# Nanobody mutations against an RNA 2',3'-cyclic phosphodiesterase

The target is the RNA 2',3'-cyclic phosphodiesterase of Carboxydocella.

Target sequence: MRLFLGLWLPGQWRERLAGLEVPCPGVKWVEKENLHLTLRFLGEVDEKSLPSLQKHLASISLSPFTLQSSGPGAFPDRLAPRVLWWGVRGRTERDSQRLFQLKTEVDEALSRWGMAPEARGWRPHITLARVKEGARVYWPPQQNILLPPWPVTGFALIASTLTAQGPIYRNLCEFSLSGQEEKKG

Starting nanobody, numbered sequentially along the chain: QVQLVESGGGLVQAGGSLRLSCAASGRTISDYEIGWFRQAQGKEREFVATINGFFGSTYYTNSVKGRFTISRDDATNTVYLQMNSLKPEDTAIYYCAAELVTSDEPSTDAKEYDYWGQGTQVTVSS

Here is the predicted structure of the unmutated complex.
């Protein structure tokens, strides 16, 4: 099974980001139901390994946190973009620390399961579209969109099936972030 | 146009470690997905690992997960492949390859990569 770990968007984020789509030749927009923030790509995972994987991921114990928008982006730049994306950061500095701590805890749990941790430099984002070379695209959007606070209370293990119409994503399970107190002695 | 030069290959005993380097010039690696591929004698070139220079995500083929680590150093414009717990079946010519970032999803098909180094030999003895 082809798997990844990610955060599904709250309904208002999903609706408003999907509403940014402007049909253009050479631009392939990510389907609304597929919008997500990727924590980690796992690749091909044997079904027999799923119980062990889930056990390691279930051991993660972090407090919930809240995200906010950091605005639209493009790669390599806005003049000739190849990827259109939306930035995400913590609502507070503490929330940003918890976001990156979740990424670290995921990588550590996967390491105990037998998978090397990722290199430094992970950039949390939501991919919106891919742009063919030479395609003309209007980006960033002219109108400011208002995205509400995004409470993060868990993360998902997601299976990906590639079809002729693009990927289909299916939740295998979800892992709750505990409400454990933040104070340490 | 980016130019890639691999180094760090050699002869090592099974269970040993090597670190391969891919030094890039002409362009910054932050604009590219940089991948390692390998080709054993008489076999097709196969994907090993990739790192997205902009988004920072990494991806590994199953046979090297937990043993190999891809990383980068932006100050030296270099990508590394740390290879631990080496096995005789890891023996191959290792190639560094680059393509301009077009996605945050991993590129594992060699045909997607536009720029290639000359390769460095890794030989793992029993």

All structures and binding changes here are computed rather than measured, and reflect how a structure prediction model rates each variant's interface.

## Step 1: G56->R

What does G56->R do in the binder's CDR2?

It is predicted to be neutral, so the starting nanobody remains the working design. The glycine only grazes target A119, G121 and W122. Arginine rests against G121 but brings its positive charge near target R123, with which binder F55 loses a backbone hydrogen bond. Binder N62 and K65 gain contacts with target E44, so gains and losses may cancel.

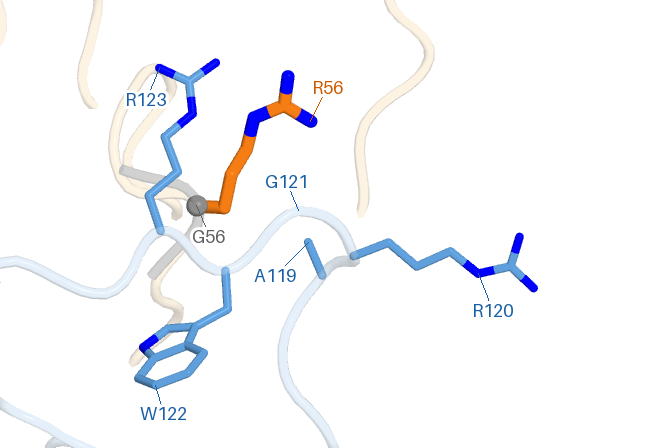
G56->R near target G121, W122 and R123, with the old side chain in gray, the new one in orange and target residues in blue. The close-ups each come from a single predicted structure, whose polar contacts are dashed; the description keeps to bonds found in a majority of the models.

## Step 2: F54->V, T58->Y and Y59->Q

How does CDR2 respond to F54->V, T58->Y and Y59->Q together?

Computed binding goes down, and the mutations are dropped. Originally, F54 lies against target F75, W85 and R123, T58 hydrogen-bonds to target E118, and Y59 covers target L42 and G43. The variant cannot be placed reliably, so its contacts are unknown. Losing two rings and a small hydroxyl side chain could each matter.

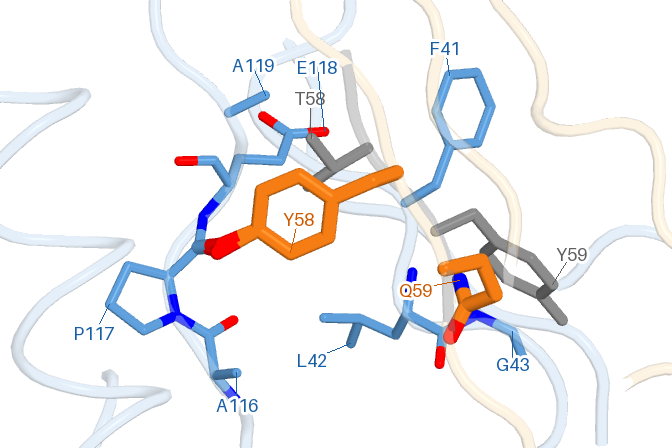
T58->Y and Y59->Q beside target L42, G43 and E118.

## Step 3: F55->L and G56->L

What happens with a pair of leucines, F55->L and G56->L?

The pair underperforms in silico and is discarded. Binder F55 normally sits against target V83, W85 and H125, and the model finds no dependable arrangement for the variant. Leucine is hydrophobic but lacks a flat aromatic face, and replacing G56 also restricts the backbone. Either could be responsible.

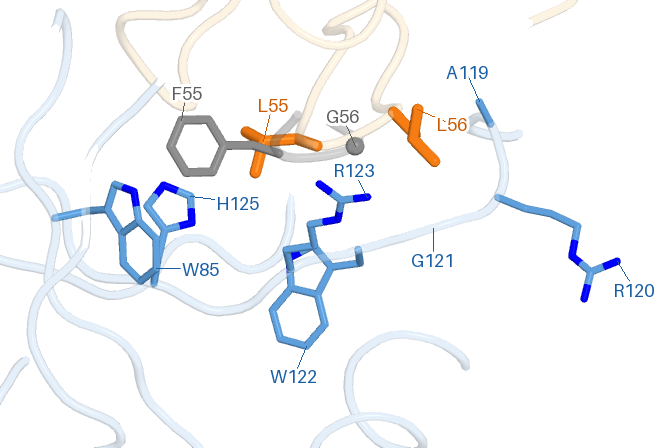
F55->L and G56->L near target W85, R123 and H125.

## Step 4: F55->Y

What is the effect of adding one hydroxyl through F55->Y?

The predicted effect is negative, so F55 stays. Although the ring survives, the modelled complex becomes uncertain. The site formed by target V83, W85 and H125 may offer neither room nor a hydrogen-bonding partner for the hydroxyl.

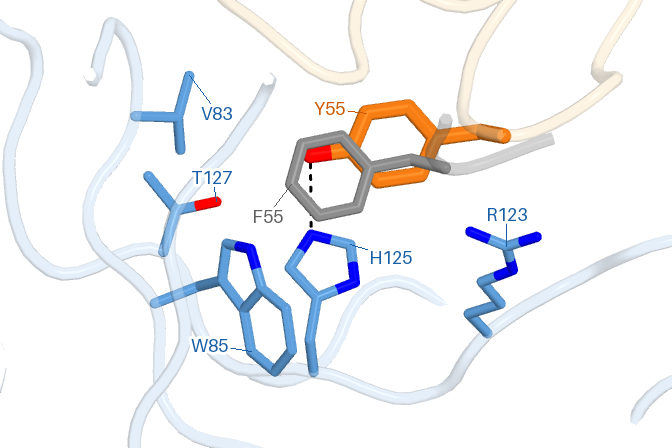
F55->Y among target V83, W85 and H125.

## Step 5: F54->L and F55->R

How does the binder fare with F54->L and F55->R?

This combination is predicted to weaken binding and is not kept. It removes both rings from the patch around target F75, V83 and W85, and no trustworthy pose emerges. An arginine seems poorly suited to a largely hydrophobic site near target R123, though its effect cannot be separated from the leucine's.

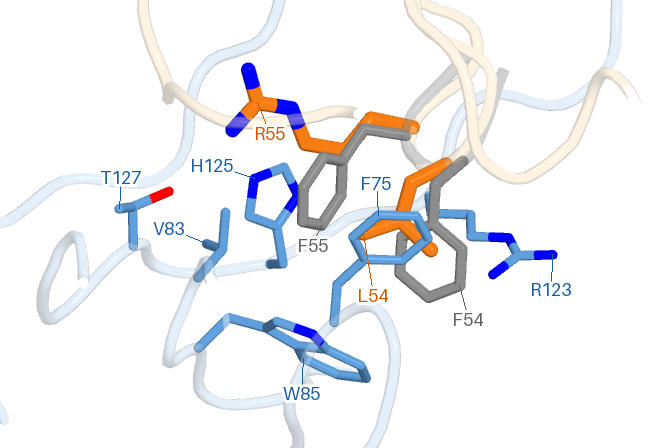
F54->L and F55->R laid onto the earlier design's pose, near target F75, W85 and R123.

## Step 6: Y59->T and D104->S

What follows from Y59->T in CDR2 and D104->S in CDR3?

Computed binding goes up, and this variant becomes the working design. Threonine gives up the tyrosine's packing on target L42 and G43, only brushing F41 and G43. Serine keeps a hydrogen bond to target H125 but loses the one to T127 and the salt bridge with R130.

These losses do not explain the gain. Elsewhere, binder K65 bonds to the backbone of target E44 and binder T69 meets target A116, so the framework may settle more favorably.

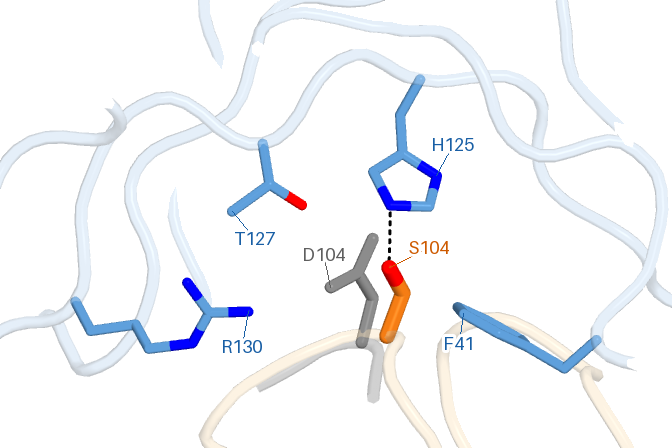
D104->S beside target H125, T127 and R130.

## Step 7: S103->D

What does a negative charge from S103->D do in CDR3?

The mutation is predicted to be deleterious, and S103 is retained. Serine rests against target R130, and aspartate adds a salt bridge to that contact. Binder S104 also gains a hydrogen bond to target T127, while binder D31 loses touch with target F75. The contacts give no clear reason for the decline, but they show that a new salt bridge does not guarantee a better prediction.

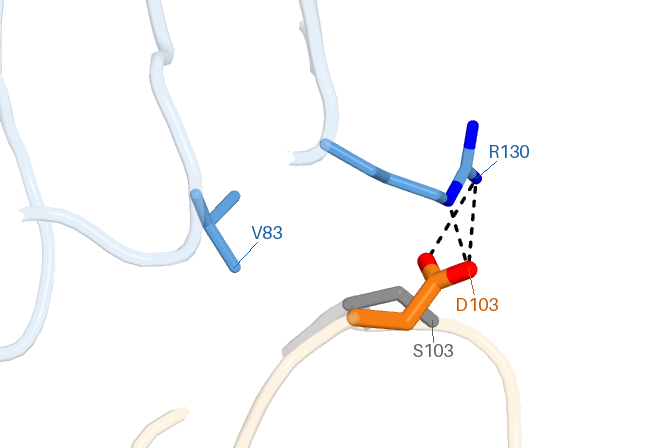
S103->D near target V83 and R130.

## Step 8: D31->Y, V101->I and S104->D

Where do D31->Y, V101->I and the reversion S104->D lead?

The trio outperforms the working design in silico and is carried forward. In CDR1, position 31 trades contact with target F75 for packing on P76, and proline is a common partner for aromatic rings. Isoleucine at 101 lies against target F75, as valine did. D104 recovers its hydrogen bond to target T127 and its salt bridge with R130, while still bonding to H125. This step alone cannot divide the credit.

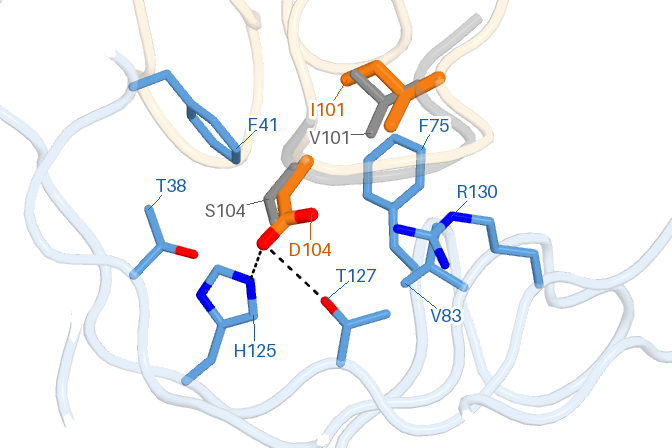
S104->D and V101->I with target F75, H125, T127 and R130.

## Step 9: S103->I

How does a hydrophobic side chain do at 103, with S103->I?

Computed binding drops sharply, so the working design is unchanged. Here S103 both touches and hydrogen-bonds to target R130. Isoleucine has no hydroxyl for that bond, and the variant's placement is unresolved. Since aspartate also underperformed, the position may need a small, uncharged polar residue.

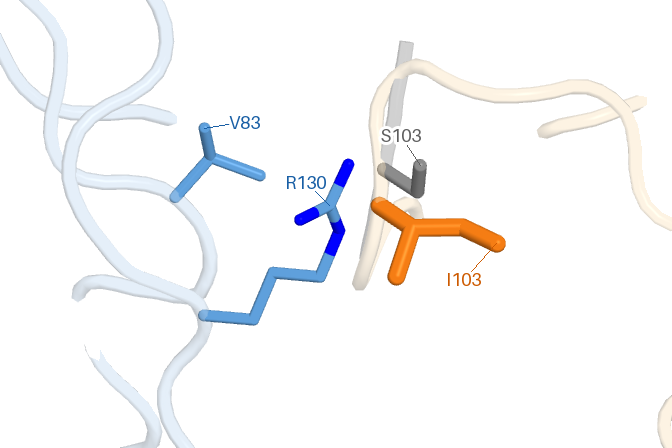
S103->I next to target V83 and R130.

## Step 10: I101->V

What does the reversion I101->V do by itself?

The predicted effect is negligible, and I101 stays. Both side chains contact target F75, and the only addition is a hydrogen bond from binder N62 to the backbone of target E44. The gain in step 8 therefore probably comes from Y31, D104 or both.

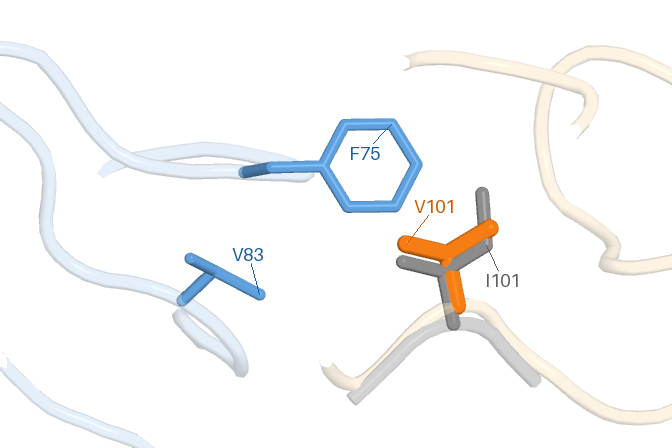
I101->V beside target F75 and V83.

## Step 11: T59->I

What comes of T59->I in CDR2?

It is predicted to strengthen binding and joins the working design. Threonine hardly reaches target L42 and G43, whereas isoleucine presses against F41 and G43. Binder Y60 also gains contact with target M115, and binder N62 bonds to the backbone of target E44. A branched hydrophobic side chain plausibly fits this strand surface better than either threonine or the bulky original tyrosine.

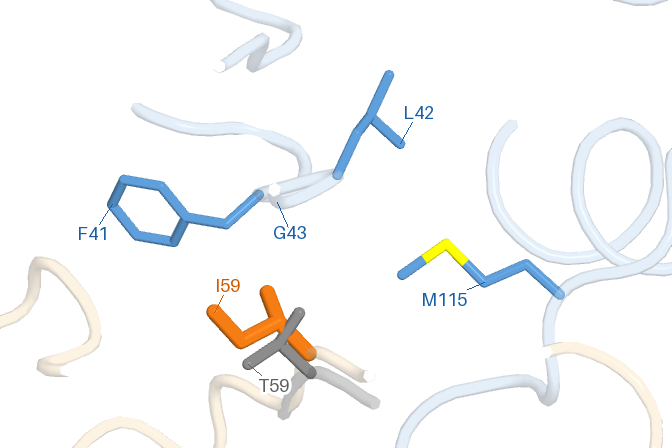
T59->I by target F41, L42, G43 and M115.

## Step 12: Y31->D, F54->Y and I59->Y

What if F54->Y accompanies two reversions, Y31->D and I59->Y?

The predicted effect is strongly negative, and none is kept. D31 loses the packing on target P76 and only skims F75. Y54 preserves the phenylalanine's contacts and adds a hydrogen bond to target R123. Y59 moves from target F41 toward L42 and bonds to the E44 backbone.

Binder Y60, T69 and E105 also lose their contacts with target M115, A116 and R2, respectively. These losses may outweigh the new hydrogen bonds, but no single mutation can be blamed.

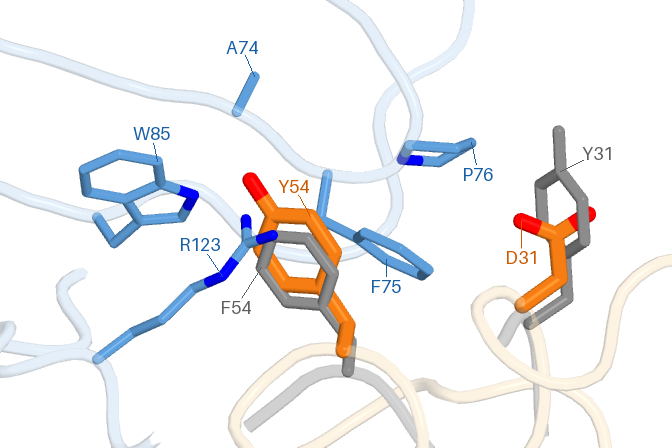
F54->Y and Y31->D near target F75, P76 and R123.

## Step 13: F55->Y and P106->E

How do F55->Y and P106->E behave in combination?

They underperform badly in silico and are set aside. The model gives no credible pose in which to follow F55's contacts with target V83, W85 and H125, or P106's with target F41. F55->Y was already unfavorable alone. Replacing a rigid proline with a flexible, charged glutamate beside an aromatic ring may add to the cost.

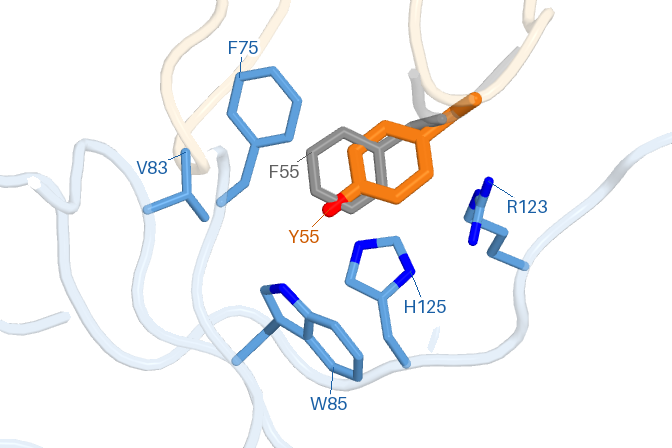
F55->Y laid onto the earlier design's pose, near target V83, W85 and H125.

## Step 14: I101->F and E105->D

What results from I101->F and E105->D in CDR3?

The pair is predicted to weaken binding greatly and is not adopted. In the working design, I101 meets target F75, while E105 lies along target F41 and forms a salt bridge with R2. The variant's geometry is too uncertain to read. Phenylalanine might crowd its site, or the shorter aspartate might fall short of R2.

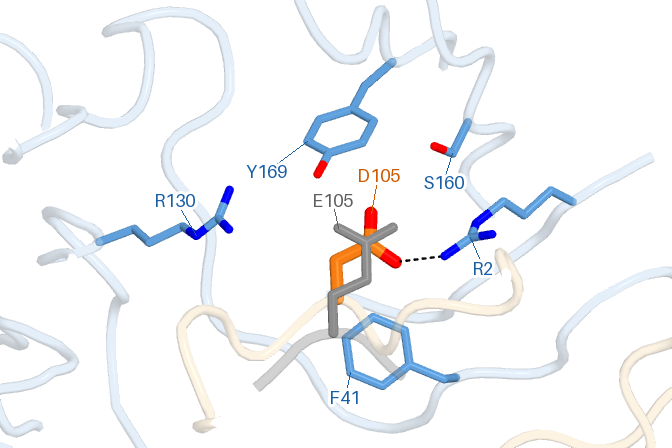
E105->D near target R2 and F41.

## Step 15: E33->D

Does the conservative CDR1 mutation E33->D matter?

It is predicted to be beneficial and is carried forward. Neither residue makes a lasting contact with the target. Binder D104 gains packing on target F41, while binder F55 and P106 lose theirs on target V83 and F41, respectively. These shifts do not account for the gain, which may arise indirectly from how the loops sit.

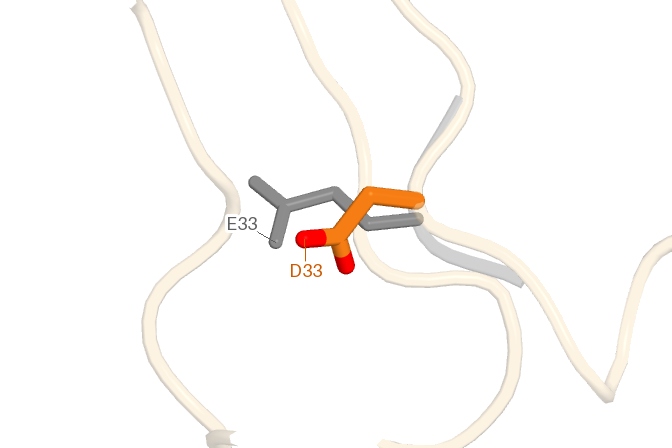
E33->D, with no target residue close enough to be drawn.

## Step 16: S57->G and E99->K

What do S57->G in CDR2 and E99->K in CDR3 bring?

Computed binding rises, and both enter the working design. Glycine gives up the serine's contact with target F41 and only lightly touches E118. Position 99 has no consistent target contact with either charge.

Binder F54 and F55 regain target W85 and V83, respectively, and binder T58 hydrogen-bonds to target E118. Meanwhile, binder Y60 leaves target M115 and binder D104 leaves target F41. Glycine may let CDR2 seat its rings better, but neither mutation is tested alone.

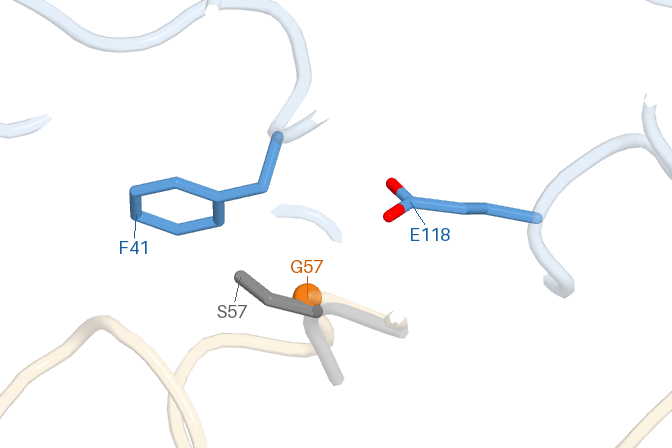
S57->G near target F41 and E118.

## Step 17: Y31->R and F54->N

What happens when Y31->R and F54->N replace two aromatic residues?

The variant is predicted to be strongly deleterious, so the working design stands. R31 still contacts target P76. N54 keeps only target F75, losing the packing on W85 and R123 and the backbone hydrogen bond to R123. Binder F55 picks up target F75, but binder T58 loses a hydrogen bond to target E118. The missing ring at 54 is the likelier cause, though R31 may contribute.

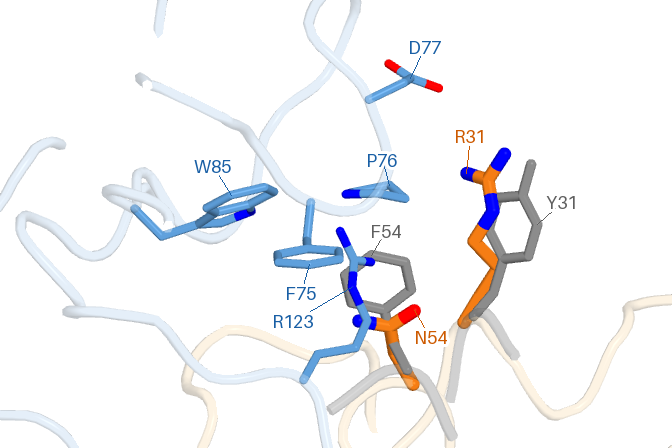
Y31->R and F54->N near target F75, P76, W85 and R123.

## Which design comes out on top?

The design from step 16 far outperforms the starting nanobody in silico, and its interface is predicted with confidence. It carries D31->Y, E33->D, S57->G, Y59->I, E99->K and V101->I.

Final sequence: QVQLVESGGGLVQAGGSLRLSCAASGRTISYYDIGWFRQAQGKEREFVATINGFFGGTIYTNSVKGRFTISRDDATNTVYLQMNSLKPEDTAIYYCAAKLITSDEPSTDAKEYDYWGQGTQVTVSS

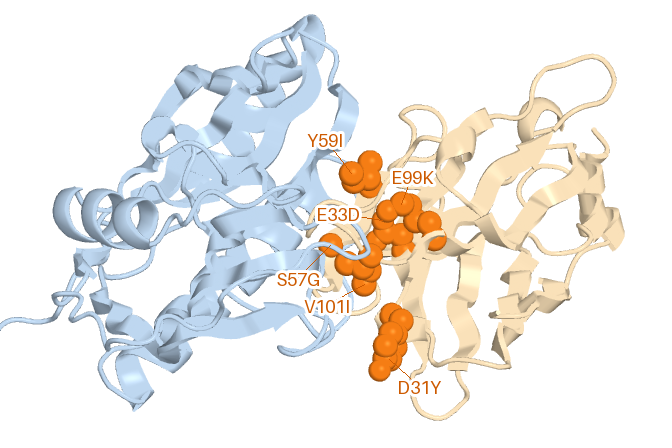
The whole final complex, with the target in pale blue, the binder in pale orange and side chains that differ from the start as orange spheres.

## What does this target want from a binder?

The predictions favor phenylalanines at binder positions 54 and 55, covering target F75, V83, W85, R123 and H125. Every variant that changes either one underperforms, although only F55->Y is tested alone. Nearby, they favor isoleucine at 59 against target F41, and the best design keeps T58 bonded to target E118. Binder framework residues Y60, N62, K65, G66 and T69 extend the interface over target L42, E44, G114 and A116.

In CDR3, valine and isoleucine do about equally well at 101, and serine is preferred at 103. The best design also has acidic D104 facing target H125, T127 and R130, E105 reaching target R2, and P106 against target F41. D104 is not indispensable, since one improved variant lacks it. Y31 on target P76 and the G57/K99 pair are supported only in combination, while D33 helps the prediction without touching the target.

The predictions argue against a hydroxyl on the ring at 55, aspartate or isoleucine at 103, and I101->F paired with E105->D. They also caution against adding salt bridges or hydrogen bonds at the expense of existing packing.